# A minibinder against D,D-heptose 1,7-bisphosphate phosphatase

The target is D,D-heptose 1,7-bisphosphate phosphatase from Nitrososphaerota, possibly a single domain of it: MKAQAVFLDRDGTIVRQIDGSYLSSINQIKLIETIYPVVASLQNEGYIIIIVTNQAGINKGIVTSEQVDKINQHIINSLKKYNIEITDVYVCPHKIEEHCNCRKPEPGLLLQAAKEHNIDLENSIIIGDHEKDLEAGRRAGIKKVIKI

The starting design is a 94-residue minibinder: QRDYLLAIAEGFMYIIRVFVPDASEEDVNLLEGYKAKAENAKNQVERAKAVKKQGKALIEIIKGQEEYEDWSKLINKLIKRVEKIEKEAKKAAQ

Predicted starting complex, target first:
């Protein structure tokens, strides 16, 4: 039986984006709580919740993968207060000039998640506020989009 | 494409059903009624008005109860988002 997922961008969707920089410490995290009842209601309908995030700051040398992991774990723990369980987190560390297949709008992380979690992408949902997130979803075959 | 206003309406239903266990059947049905109006709205302006009324009704249901203070703050923030969408929809219709 295939799973259905809600794919969430991290920065600008579930936590506030740092203008001109990258989140590098837990103290910088500001939750965008207004999306959480939406995500929780979808989880209650049977969707698994997956974070997909571009973190070019890693390969730019601005943040470490360890810093990103700690930030992501803190966010996962914060979401538990709203009954939201994150099934997995997918991170692209690449700069745009590396021409990877995983930096959104490329669909690589969505396709990887679908393979690893046996996801029916067509009936899954992507939530985002940037065109690159929506385009990654479209390229992956996701038909349901919530633009915030 | 999935409508963000309708997603917010579902979020309000989730809040009352899961986090407000003291809510009466009448209160839940009131919110369902506003959700149905939003689902059947002819345009985004009318949809936003219905979702705004839904959120305001939820505020009144939990208002003055200390255990729901954090939820009241969150619901008011969501109402502000709905009001912004309503304004944008009104401009687009001109």

The site centers on a target helix running from E33 to E45, flanked by a patch around Y82 and by the C-terminal stretch from V145 to I148. The binder meets it with helix 1, helix 4 and its N-terminal loop. All structures and binding effects described here are computed, and none is an experimental observation.

## Helices 1 and 4 along the target helix

Round 1 replaces L with S at position 78, in binder helix 4, where the leucine rests on target T34. Predicted affinity is far lower than for the starting design, which remains the current lead. The variant cannot be placed reliably on the target. A small polar serine probably leaves a gap where leucine supplies nonpolar surface.

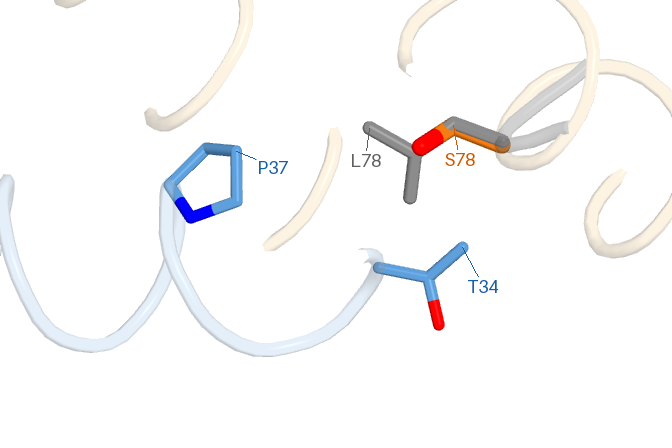
L to S at position 78 is overlaid on the earlier pose, with the old side chain gray, the new one orange, and target T34 and P37 blue. Throughout, dashed lines are the polar contacts of just the one model drawn; some don't hold up in repeat predictions, and the text doesn't count them.

Round 2 tries Y to V at position 14, in helix 1, where the tyrosine lies across target A40, S41 and N44. The replacement is expected to hurt badly. No dependable complex emerges, perhaps because valine is too short to cover the same surface and is less suited to a helix.

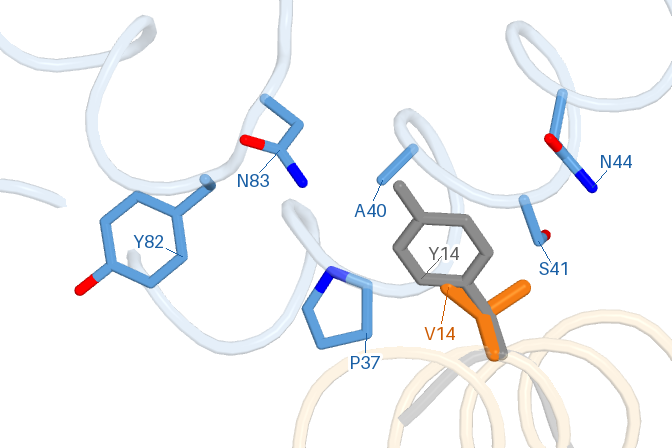
Y to V at position 14 is set onto the earlier pose, near target A40, S41, N44 and N83.

Round 3 makes R to Q at position 81, a helix 4 residue that only grazes target T34 and I148. The variant comes out far behind in the prediction, with no clear binding arrangement. Such light contacts do not explain the loss, though arginine's reach or charge may matter near the target's C-terminus.

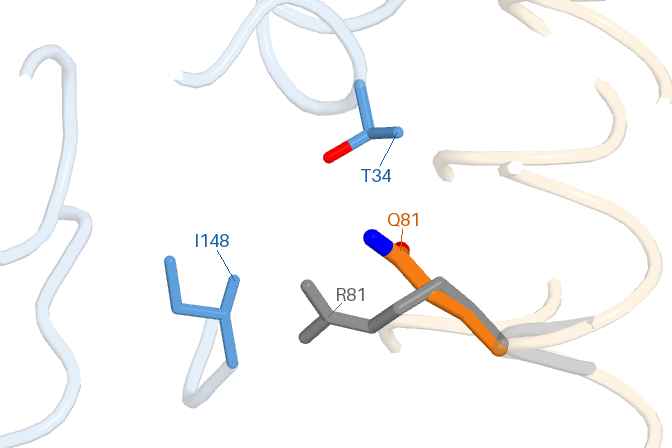
R to Q at position 81 is overlaid on the earlier pose beside target T34 and I148.

Round 4 tests L to Q at position 74, where the helix 4 leucine touches target E33, T34 and P37. This is computed to be strongly unfavorable, and the binder's placement becomes uncertain. Glutamine keeps much of the bulk while adding an amide, which may be costly to bury.

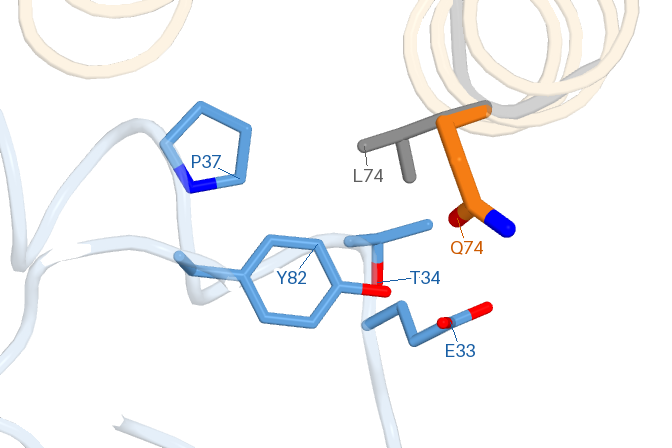
L to Q at position 74 appears on the earlier pose with target E33, T34, P37 and Y82.

Round 5 takes the same leucine, against target E33, T34 and P37, and makes L to A at position 74. Predicted affinity is much higher, and this variant becomes the current lead. Alanine touches only target E33, but binder W71 now reaches target Y36 and P37, and binder D70 meets target Y82. A small, helix-friendly residue likely lets its neighbors settle against the target in a way that neither leucine nor glutamine allows.

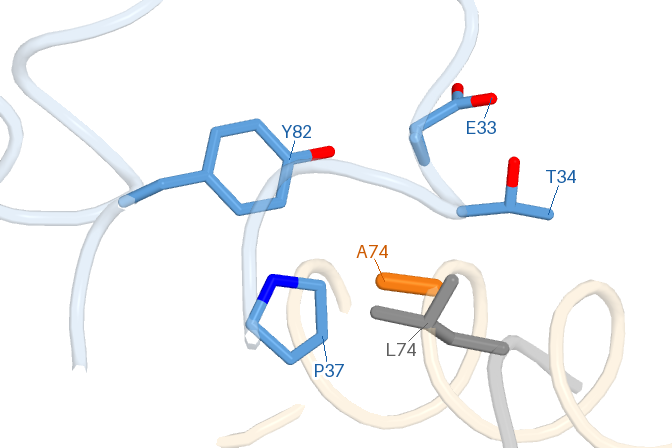
L to A at position 74 is shown with target E33, T34, P37 and Y82.

Round 6 tries L to I at position 78, where the leucine in the current lead contacts target T34 and P37. The replacement is expected to help, and it is carried forward with A74. Isoleucine keeps both partners, while the binder's N-terminal end rearranges. Binder Q1 gains target V145, and binder R2 loses target I146. Binder Y4 trades target I146 and I148 for I35 and a hydrogen bond to the T34 backbone. Unlike serine, isoleucine preserves nonpolar bulk, and its different branching may adjust how the whole binder sits.

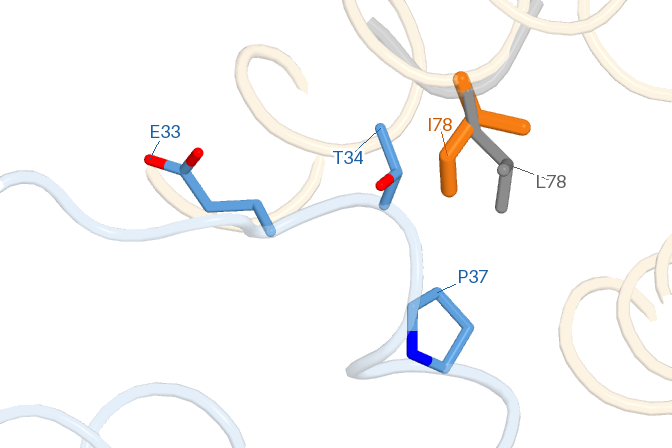
L to I at position 78 is shown with target E33, T34 and P37.

## The Y82 patch and the binder's N-terminal end

Round 7 makes D to S at position 70, where the helix 4 aspartate lies against target K81 and Y82. The prediction puts the variant far behind the current lead. Serine scarcely reaches Y82. Binder R2 gains target I146 and a salt bridge to target E45, but binder Y4 leaves target T34 and I35 for I148, and binder I8 loses target P37. Aspartate may steady this edge through its size and its charge near K81.

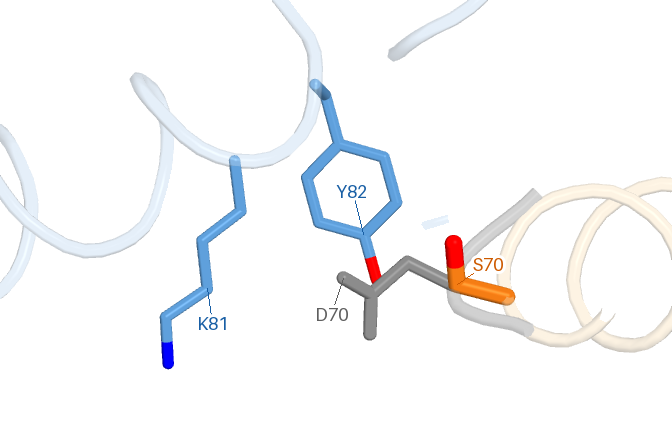
D to S at position 70 is shown beside target K81 and Y82.

Round 8 tests Y to D at position 4, in helix 1, where the tyrosine contacts target I35 and hydrogen-bonds to the T34 backbone. Predicted affinity is much lower, and no trustworthy pose results. Aspartate is probably too short for these contacts, cannot donate a side-chain hydrogen bond, and brings charge to a largely nonpolar spot.

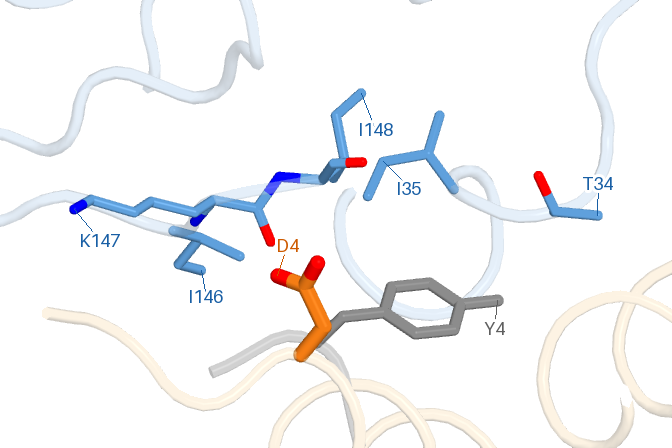
Y to D at position 4 is laid onto the earlier pose, with target T34, I35 and I146 to I148.

Round 9 tries W to F at position 71, in helix 4, where the tryptophan spans target Y36, P37, A40 and Y82. The change is computed to be very unfavorable, leaving the complex poorly defined. Phenylalanine is still aromatic, but its single ring likely cannot bridge the target helix and Y82.

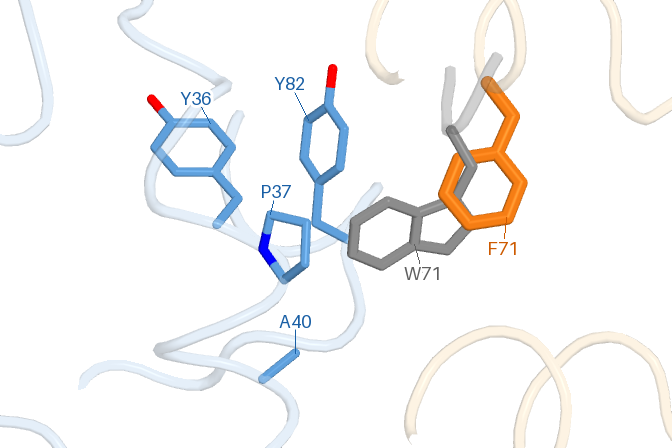
W to F at position 71 is overlaid on the earlier pose among target Y36, P37, A40 and Y82.

Round 10 makes Q to F at position 1, a loop residue touching target V145. This is expected to hurt considerably. Phenylalanine keeps that contact, but binder Y4 shifts from target T34 and I35 to I148, and binder I8 parts from target P37. The bulky ring may displace helix 1 without finding a new partner of its own.

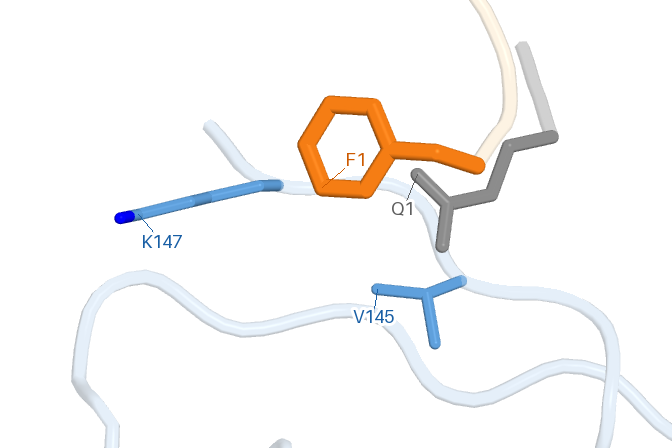
Q to F at position 1 is shown with target V145 and K147.

## Around target P37

Round 11 tests I to E at position 15, where the helix 1 isoleucine sits on target P37. The variant comes out far behind in the prediction and has no reliable placement. Proline's nonpolar ring offers nothing to a carboxylate, so burying glutamate there is probably expensive.

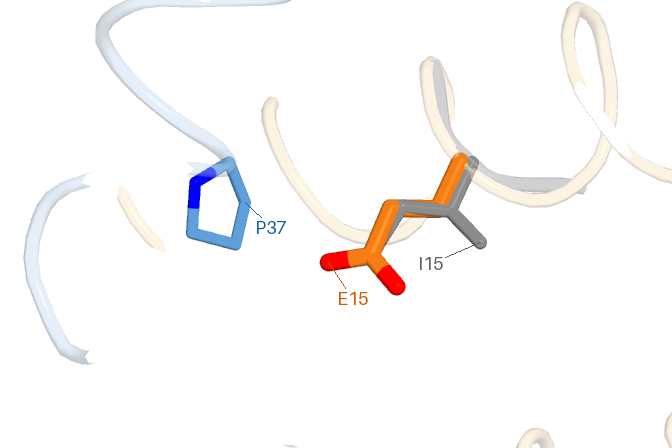
I to E at position 15 is set onto the earlier pose next to target P37.

Round 12 tries I to Q at position 8, also in helix 1, where the isoleucine covers target P37 and V38. Predicted affinity is lower. Glutamine keeps V38 and hydrogen-bonds to the target's T34 backbone but gives up P37, while binder Y4 picks up target I148. The new bond apparently does not repay the lost nonpolar packing.

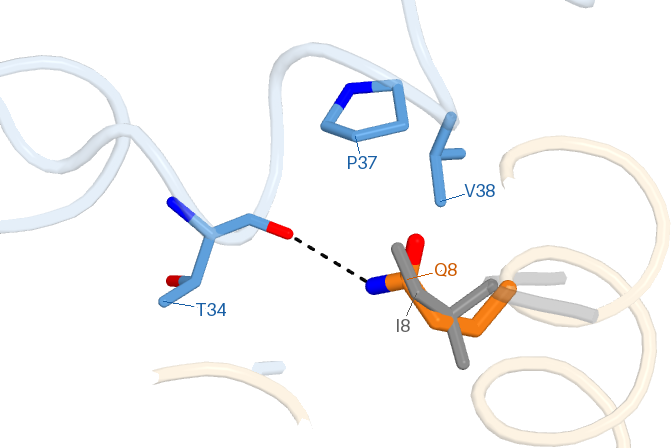
I to Q at position 8 is shown with target T34, P37 and V38.

Round 13 makes W to I at position 71, replacing the ring system that meets target Y36, P37, A40 and Y82. The result is computed to be strongly unfavorable, again without a dependable pose. Together with the phenylalanine variant, this suggests that being hydrophobic is not enough here and that tryptophan's breadth matters.

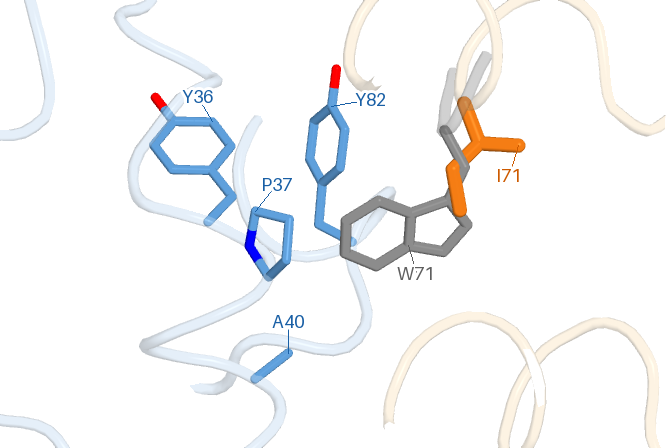
W to I at position 71 appears on the earlier pose with target Y36, P37, A40 and Y82.

## Opposite target E45

Round 14 tests E to H at position 10, where the helix 1 glutamate sits near target E45, another negative charge. The replacement is expected to hurt greatly. Histidine only brushes target S41. The binder loses both the Q1 contact and the R2 backbone hydrogen bond with target V145, and its Y4 gains target I148 but loses the bond to T34. Any relief of repulsion seems outweighed by these losses.

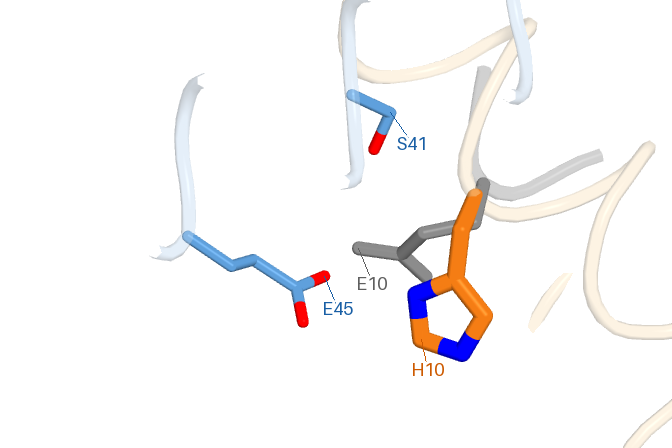
E to H at position 10 is shown with target S41 and E45.

Round 15 tries E to K at position 10, reversing the charge that faces target E45. This variant comes out behind the current lead in the prediction. Lysine forms a salt bridge with E45, yet binder Q1 and R2 again release target V145, and binder I8 loses target P37. The bridge may explain why lysine fares better than histidine, but the local contacts do not show why glutamate keeps the N-terminal loop in place.

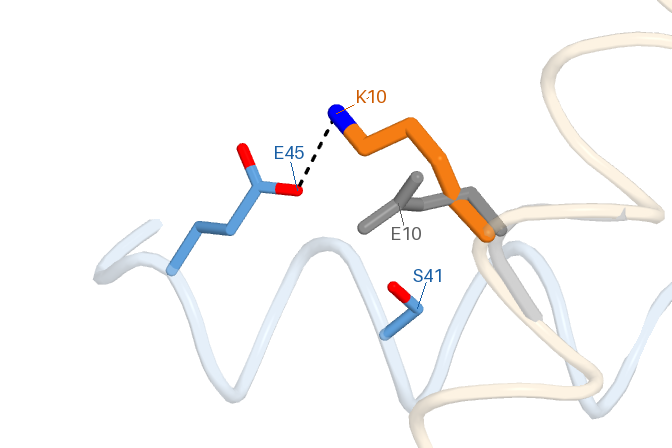
E to K at position 10 is shown with target S41 and E45.

## The interface as a whole

The best design comes from round 6, carries L to A at position 74 and L to I at position 78, and has a far higher predicted affinity than the start: QRDYLLAIAEGFMYIIRVFVPDASEEDVNLLEGYKAKAENAKNQVERAKAVKKQGKALIEIIKGQEEYEDWSKAINKIIKRVEKIEKEAKKAAQ

Its interface is modelled with confidence. Binder R81, initially a marginal contact, hydrogen-bonds to target T34 and the I148 backbone. Binder K77 forms a salt bridge with target E33, and binder Y14 hydrogen-bonds to target N83.

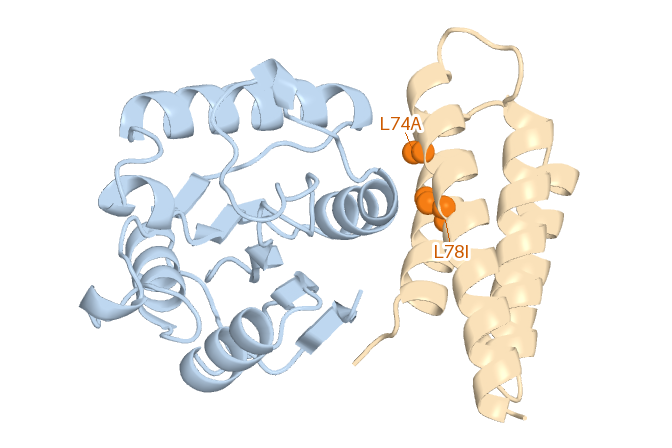
The whole complex shows the target pale blue and the binder pale orange, with the replaced side chains, A74 and I78, as orange spheres.

The predictions favor a binder that surrounds target P37 with nonpolar side chains: isoleucines at positions 8, 15 and 78, and a broad tryptophan at 71. Position 74 does best with a small alanine, which appears to make room for its neighbors. Tyrosines at 4 and 14 combine packing with hydrogen bonds, while binder Q1, E10, D70 and R81 are preferred over the alternatives tried at the edges.

They disfavor polar groups against P37, smaller side chains in place of the large aromatics, and replacements that pull the binder's N-terminal end off target T34 or V145. An added hydrogen bond or salt bridge is not expected to help here when it costs those contacts.